# Minibinder variants against a nucleoside deaminase

The target is a nucleoside deaminase from Pseudomonadota.

Target sequence: MKTKIITNVSELLLMKRTVELSLDHVHKGGIPFSALVVDKQGKVLGQGVNRVKELNDPTAHAEILAIRDACKLTNGVDLSEAILYASGEPCGLCYLAAKWAGINRIYIASDRHEVAKLGFDYRWTYDFFNTDQPSNSISVEKLQDVGSSFPFGRWAELTYR

Starting binder: MDFSGLTSEQLDEGSKLYRDALRQGEEAVKYVRENGIDISDSELAKAVISDFNRMMQSFKELVRSGKYTAKEAYDIVMAEN

A model of the two together, with the target as the first chain:
Amino acid sequence: MKTKIITNVSELLLMKRTVELSLDHVHKGGIPFSALVVDKQGKVLGQGVNRVKELNDPTAHAEILAIRDACKLTNGVDLSEAILYASGEPCGLCYLAAKWAGINRIYIASDRHEVAKLGFDYRWTYDFFNTDQPSNSISVEKLQDVGSSFPFGRWAELTYR
Amino acid sequence: MDFSGLTSEQLDEGSKLYRDALRQGEEAVKYVRENGIDISDSELAKAVISDFNRMMQSFKELVRSGKYTAKEAYDIVMAEN
Repeated sequence: MKTKIITNVSELLLMKRTVELSLDHVHKGGIPFSALVVDKQGKVLGQGVNRVKELNDPTAHAEILAIRDACKLTNGVDLSEAILYASGEPCGLCYLAAKWAGINRIYIASDRHEVAKLGFDYRWTYDFFNTDQPSNSISVEKLQDVGSSFPFGRWAELTYR
Repeated sequence: MDFSGLTSEQLDEGSKLYRDALRQGEEAVKYVRENGIDISDSELAKAVISDFNRMMQSFKELVRSGKYTAKEAYDIVMAEN
């Protein structure tokens, strides 16, 4: 991972706003994870803080919520022109979510090793995808004879009429 | 920035200072751009970082001295900046 010396004042201020958001969240009893999704002009399209506990949702990471918020504002699912700012480096789940949304640029304030030292070690999430056996710790079985292709066929019929 | 060992009151005032220092940096950038001041983005970023860090460090030193309440430290830093 490249460490960037900040030469763009707008990027500096956006990251400090991201950190400010995490401080506010901590004051409300949260953990210090926040994110902004920002367009090329510096407009904040969406923001999020980690709300896993508050929402009983293990996927409610700051980055996920910021991406969802941005997609609501832009009324779409394509964030290819957007930049993600994250107070802590995205875990494997959030890196994939950012890529899935089309995001190609991410700035982080604290990397995975720094946050691990501070009690937030999610580095195992990166190893989950580094195998030919993506389900090494999860039993995955395909069930046959459930008509699995019928919904896809119906979708194609409705889509390509 | 390290906030370990601070009391709840010190953390509250430190967070206020963080916000106010950020707003000062934002206003400085706005002023520079609106008035066409001849400074590179890199030099402006360095100045904003320097001012921000100086304010936060001064606050930490004042509260760690044991001579000031968190509110007094906040007020001193803001009066100097």

Every structure and binding outcome described here is computed, not measured.

## Round 1: D12L, S15L, R33F

Computationally, the binder carrying D12L, S15L and R33F binds less well than the starting design, which remains the baseline. Binder Asp12 and Ser15 hydrogen-bond to target His27, and binder Arg33 to target Ser10. The hydrophobic replacements cannot make these bonds, a plausible cost, although the variant's placement is uncertain.

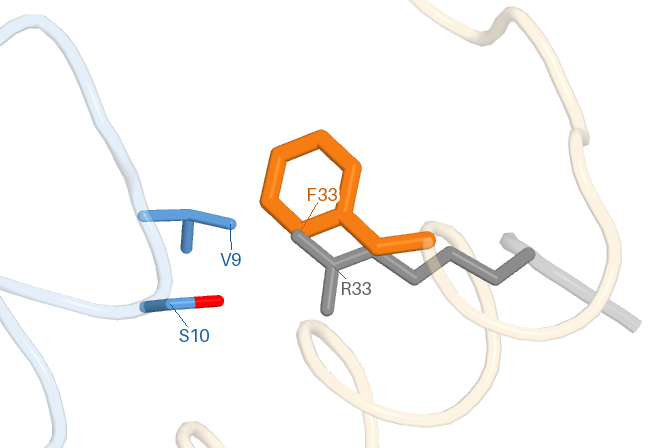
R33F overlaid on the earlier pose, with the old side chain gray, the new one orange, and target Val9 and Ser10 blue. These views use one predicted model apiece and draw its polar contacts as dashes; the text follows the consensus of the predictions, so the two can differ.

## Round 2: I49Q, D75E

Computed against the baseline, I49Q with D75E is strongly positive for binding, and both are carried forward. On the binder's second helix, Ile49 only packs against target Leu12. Gln49 keeps that contact and adds hydrogen bonds to target Lys16 and the Asp145 backbone. Its amide probably explains the gain, since position 75 makes no lasting contact in either form. In the new pose, binder Leu11 meets target Phe150, and binder Asp12 pairs with target Arg154.

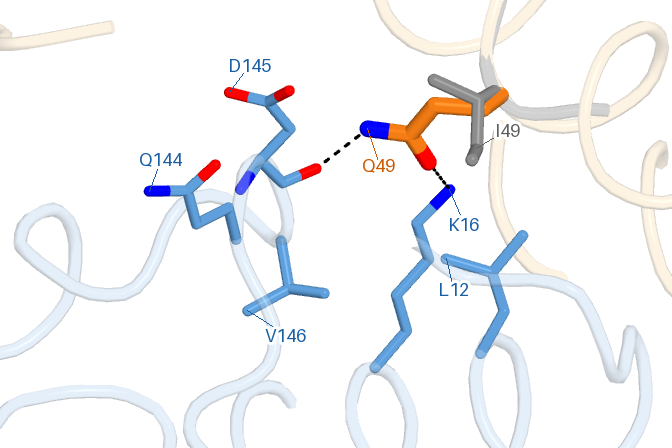
I49Q near target Leu12, Lys16 and Asp145, with the old binder overlaid on the new pose.

## Round 3: D12N, G14Q

Should D12N and G14Q be adopted, the target is predicted to be held about as tightly, so the baseline stays. Neutral Asn12 gives up the salt bridge to target Arg154, and binder Phe3, Leu11 and position 14 leave target Phe150. These losses do not explain the level result, but suggest the bridge is dispensable.

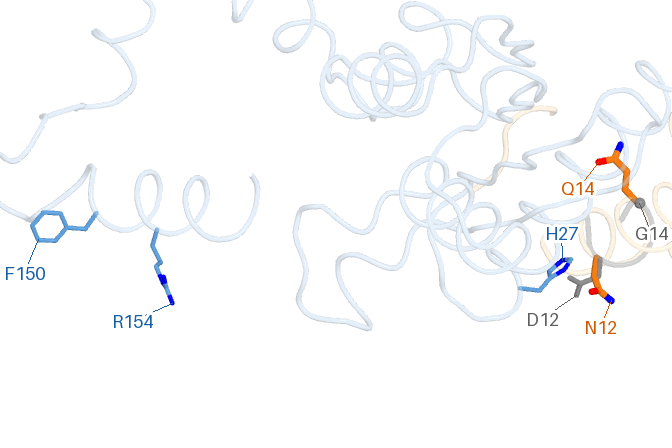
D12N and G14Q with target His27, Phe150 and Arg154.

## Round 4: L11Y, G14L

In the prediction, the binder carrying L11Y and G14L compares unfavorably with the baseline. Binder Leu11 rests against target Phe150, Gly153, Arg154 and Glu157, whereas Tyr11 here makes no lasting contact. Replacing tiny Gly14 with leucine may push this end of the first helix away, but the substitutions are not tested separately.

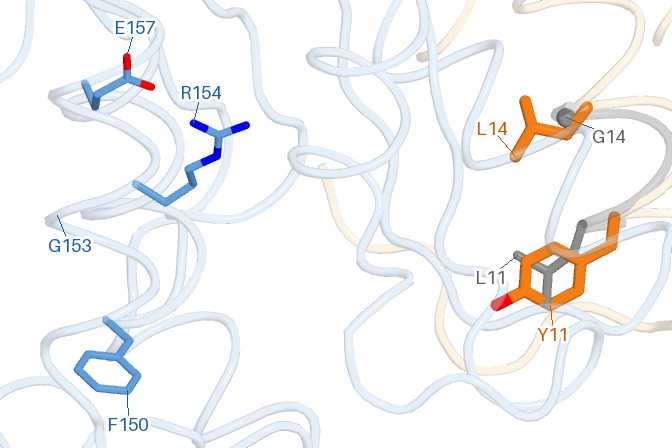
L11Y and G14L with target Phe150, Gly153, Arg154 and Glu157.

## Round 5: L6V, S15Y, A45L

The computed effect of L6V, S15Y and A45L on binding is strongly negative. Binder Tyr15 gains a hydrogen bond to target Asp24, and binder Leu45 spreads over the surface around target Val9. However, binder Phe3 and Leu11 leave target Phe150, and binder Arg19 loses its salt bridge to Asp24. The added bulk may displace better interactions.

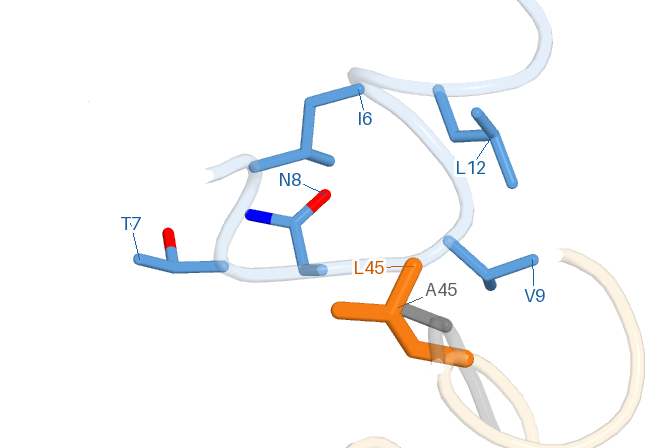
A45L with target Ile6, Thr7, Asn8, Val9 and Leu12.

## Round 6: L6G, L11E, R33E

With L6G, L11E and R33E, the target is expected to be held far more weakly. No reliable pose emerges. Binder Glu11 would bring a negative charge to a site bordered by target Phe150 and Glu157, plausibly trading hydrophobic packing for repulsion. Binder Leu6 and Arg33 only graze the target in the baseline.

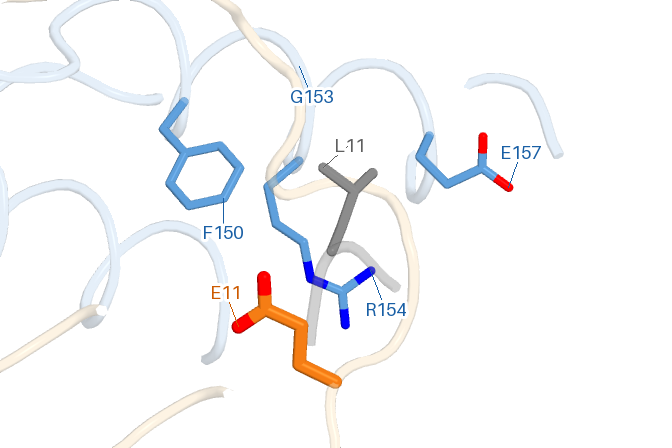
L11E overlaid on the earlier pose, near target Phe150, Arg154 and Glu157.

## Round 7: S15W, V29R

Computationally, the binder carrying S15W and V29R binds far less well than the baseline, and its position is unresolved. Tryptophan may be too large beside target Leu23 and Phe150, while arginine puts a charge where binder Val29 meets the target's hydrophobic Val9 and Leu13.

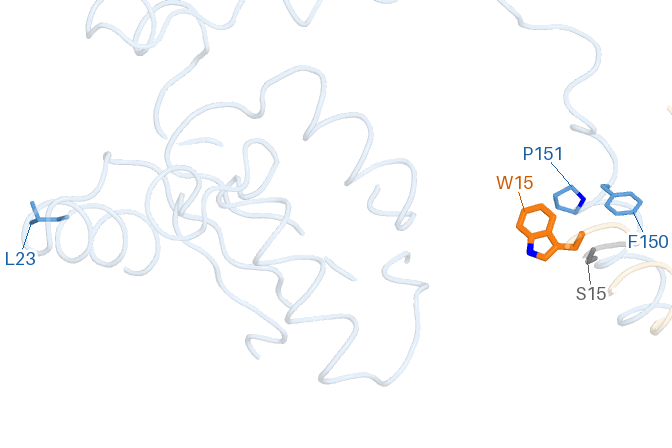
S15W with target Leu23, Phe150 and Pro151.

## Round 8: Y18R, F52V

Modelled against the baseline, Y18R with F52V is strongly negative for binding. Binder Tyr18 lies across target Lys16, Val19, Glu20, Leu23 and Phe150 and hydrogen-bonds to the target's Val146 backbone. Binder Phe52 also leans on Lys16. The variant cannot be placed reliably, but losing both rings probably hollows out the interface.

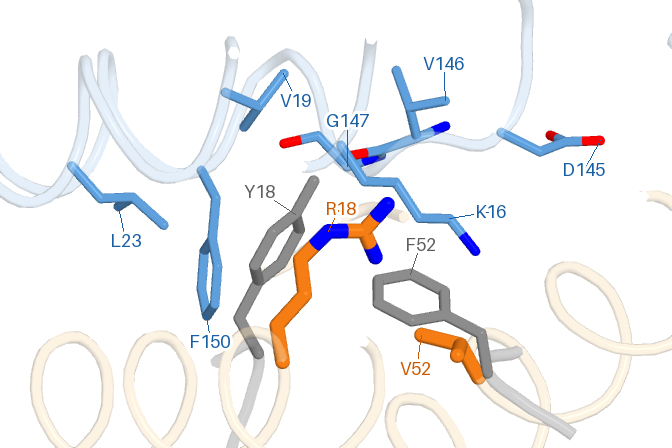
Y18R and F52V overlaid on the earlier pose, near target Lys16, Val19 and Val146.

## Round 9: F3V, Q49I

Should F3V and Q49I be adopted, the predicted hold on the target is far weaker. Binder Val3 lacks the phenylalanine's contacts with target Ser149 and Phe150. Ile49 still touches target Leu12 but cannot form the amide's hydrogen bonds, consistent with glutamine driving the gain in round 2.

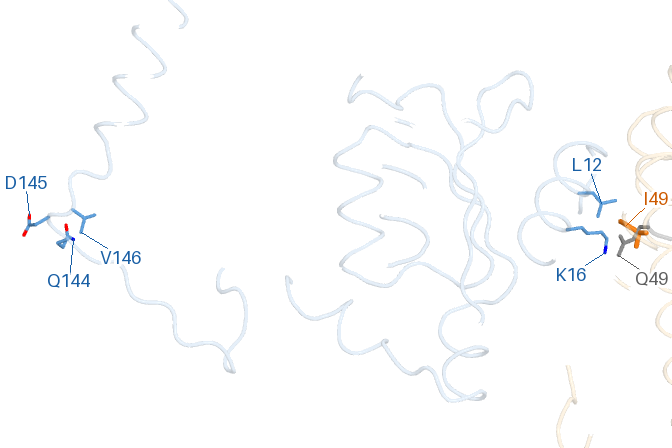
Q49I with target Leu12, Lys16 and Asp145.

## Round 10: G14Q, R19P, L22A

The binder carrying G14Q, R19P and L22A is computed to bind much less well than the baseline, with no dependable pose. Proline removes binder Arg19's salt bridge to target Asp24 and probably distorts the first helix. Alanine likely cannot match binder Leu22's reach across target Lys16, Arg17 and Glu20.

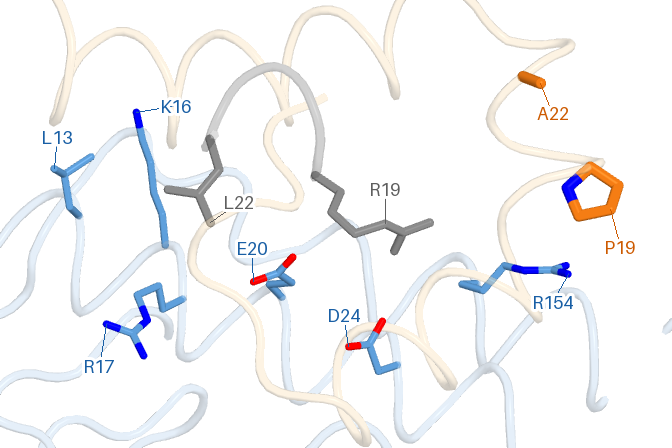
L22A and R19P overlaid on the earlier pose, near target Lys16, Arg17, Glu20 and Asp24.

## Round 11: R23V, L44I, A45L

For R23V, L44I and A45L, the computed binding outcome is strongly negative, and the arrangement of the complex is uncertain. Valine cannot replace binder Arg23's salt bridge to target Glu20. Binder Leu44 and Ala45 both sit against target Val9, where altered branching and extra bulk may fit poorly.

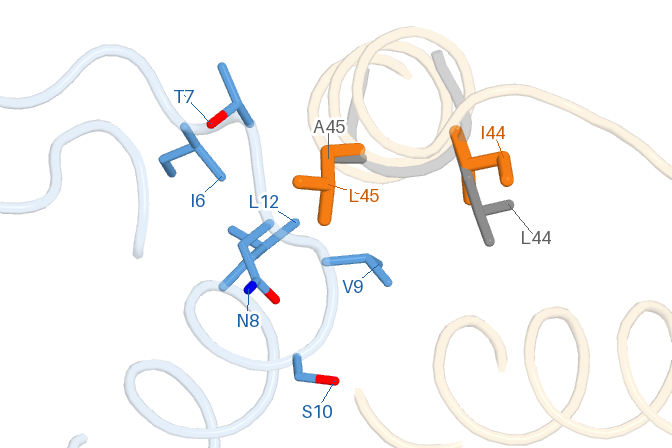
A45L and L44I overlaid on the earlier pose, near target Ile6, Val9 and Leu12.

## Round 12: Y18S, S42Q, V48I

With Y18S, S42Q and V48I, the target is predicted to be held far more weakly. No trustworthy pose is found. Serine is probably too small to fill binder Tyr18's site, though the second-helix substitutions, facing target Thr7, Val9 and Leu12, may contribute.

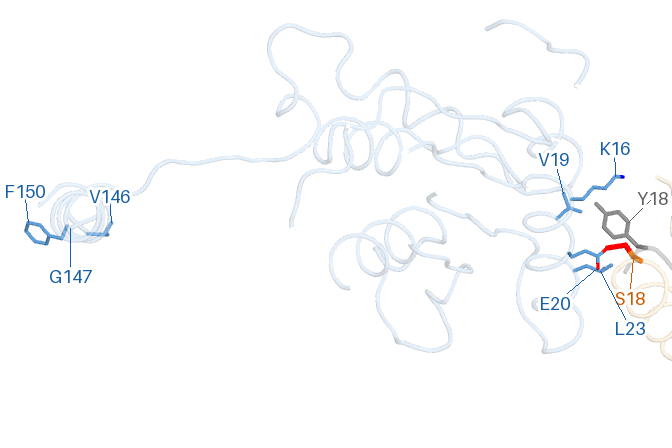
Y18S with target Lys16, Val19, Leu23 and Val146.

## Round 13: L6Y, T7S, E26D

Computationally, the binder carrying L6Y, T7S and E26D compares very unfavorably with the baseline. Binder Glu26 lies against target Leu13, which the shorter aspartate hardly reaches. Binder Leu6 and Thr7 only skim target Glu157 to begin with. These modest contacts do not fully explain so large a drop.

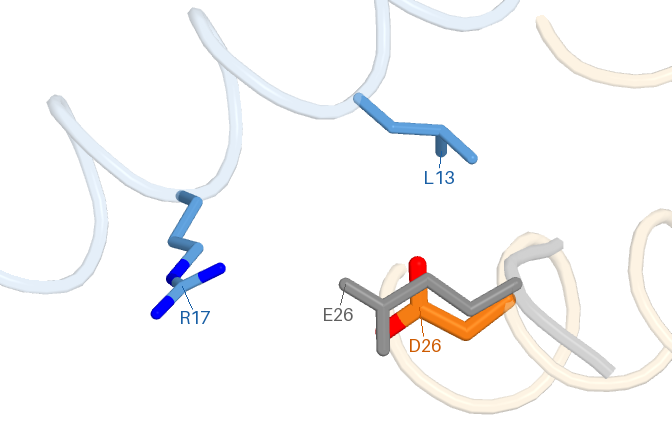
E26D with target Leu13 and Arg17.

## Round 14: F3M, D12L, E26Q

Computed against the baseline, F3M, D12L and E26Q are strongly negative for binding. Binder Met3 leaves target Ser149 and Phe150, while binder Ser8, Leu11 and position 12 lose target Arg154. Similar losses are tolerated in round 3, so binder Gln26's fading contact with target Leu13 may also matter.

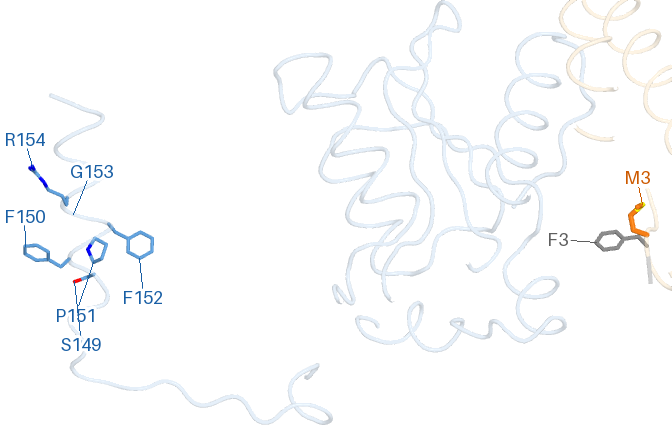
F3M with target Ser149 through Arg154.

## Round 15: L11Y, V29L, D41G

Should L11Y, V29L and D41G be adopted, the target is predicted to be held more tightly, and this variant becomes the baseline. Binder Tyr11 keeps the leucine's packing and adds a hydrogen bond to the target's Gly153 backbone. The longer Leu29 reaches target Ile6, and Gly41 forms a backbone-to-backbone hydrogen bond with target Ile5. No single substitution can be credited, and the contrast with round 4 suggests that Tyr11 depends on its accompanying changes.

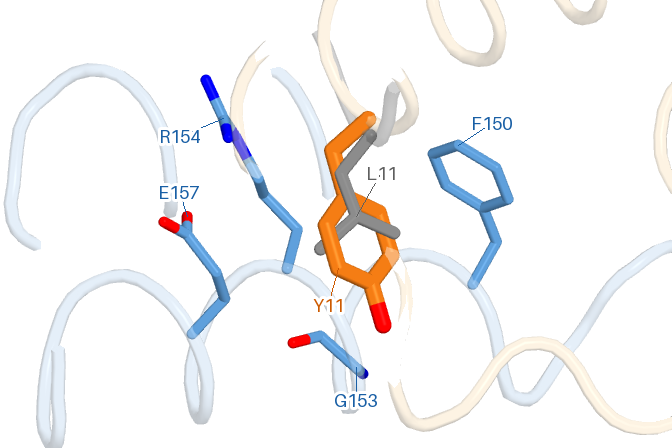
L11Y with target Phe150, Gly153, Arg154 and Glu157.

## Round 16: R19K, L22A, S40V

As modelled, the binder carrying R19K, L22A and S40V binds far less well than the new baseline. Binder Lys19 preserves the salt bridge to target Asp24, and position 40 has little contact to lose. Binder Ala22 no longer reaches target Arg17 or Glu20, making lost packing the likeliest cause.

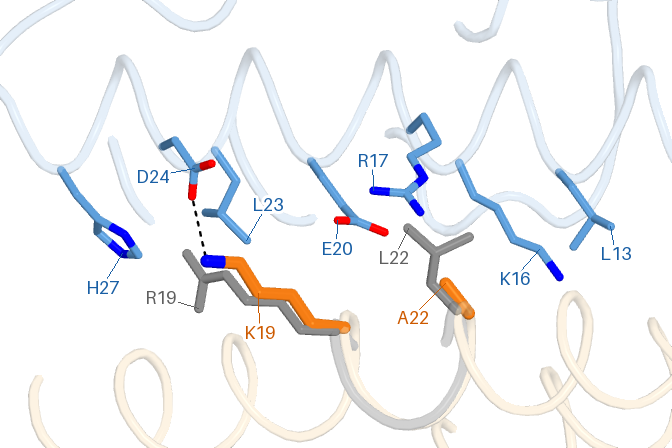
L22A and R19K with target Lys16, Arg17, Glu20 and Asp24.

## Round 17: L29V, Q49N, D51R

The computed outcome of L29V, Q49N and D51R is strongly negative for binding. Binder Val29 loses target Ile6. Binder Asn49 still hydrogen-bonds to target Lys16 but misses the Asp145 backbone. Position 51 makes no lasting contact either way, so the two shortened side chains are the likelier causes.

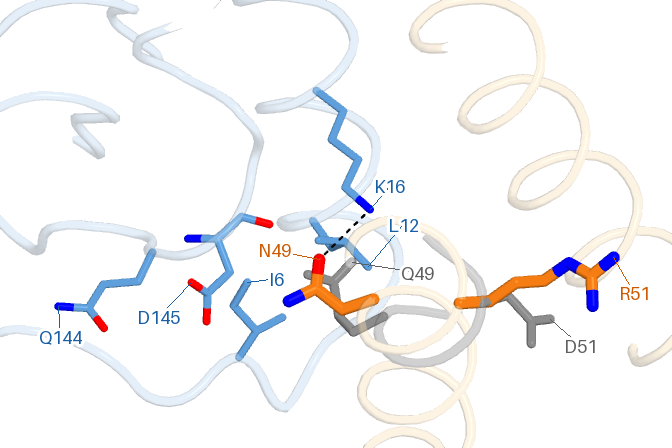
Q49N and D51R with target Leu12, Lys16 and Asp145.

## The final design and what the target wants

The best design comes from round 15. It carries L11Y, V29L, D41G, I49Q and D75E and is predicted to bind far better than the start.

Final binder: MDFSGLTSEQYDEGSKLYRDALRQGEEALKYVRENGIDISGSELAKAVQSDFNRMMQSFKELVRSGKYTAKEAYEIVMAEN

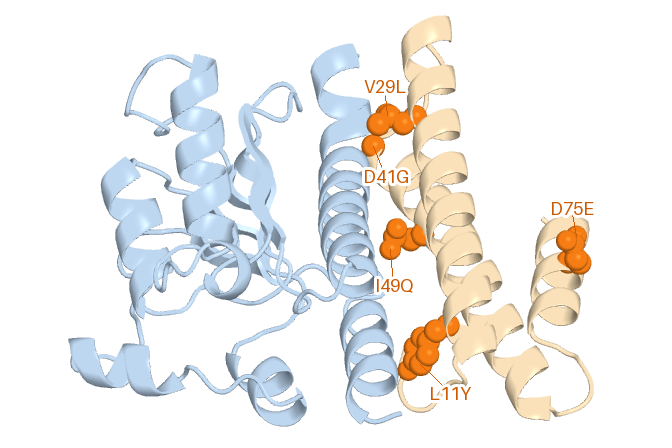
The final complex, with the target pale blue, the binder pale orange and side chains that differ from the start as orange spheres.

The predictions favor a center of aromatic Tyr18 and Phe52 and aliphatic Leu22 on the binder, gathered around target Lys16. Beside them, binder Gln49 supplies an amide long enough to reach both target Lys16 and the Asp145 backbone.

At one end, they favor large rings at binder positions 3 and 11 against target Phe150, with leucine also serving at 11. At the other, binder Leu29, Leu44, Ala45 and Val48 give target Val9 a hydrophobic cover, while binder Gly41 pairs with the target backbone. Basic side chains at binder positions 19 and 23 complement target Asp24 and Glu20, and binder Glu26 packs against target Leu13.

Because substitutions come in groups, the cautions are inferences. The predictions argue against shrinking binder positions 18, 22 or 49, charging 11 or 29, adding bulk at 15 or 45, and placing proline within the first helix.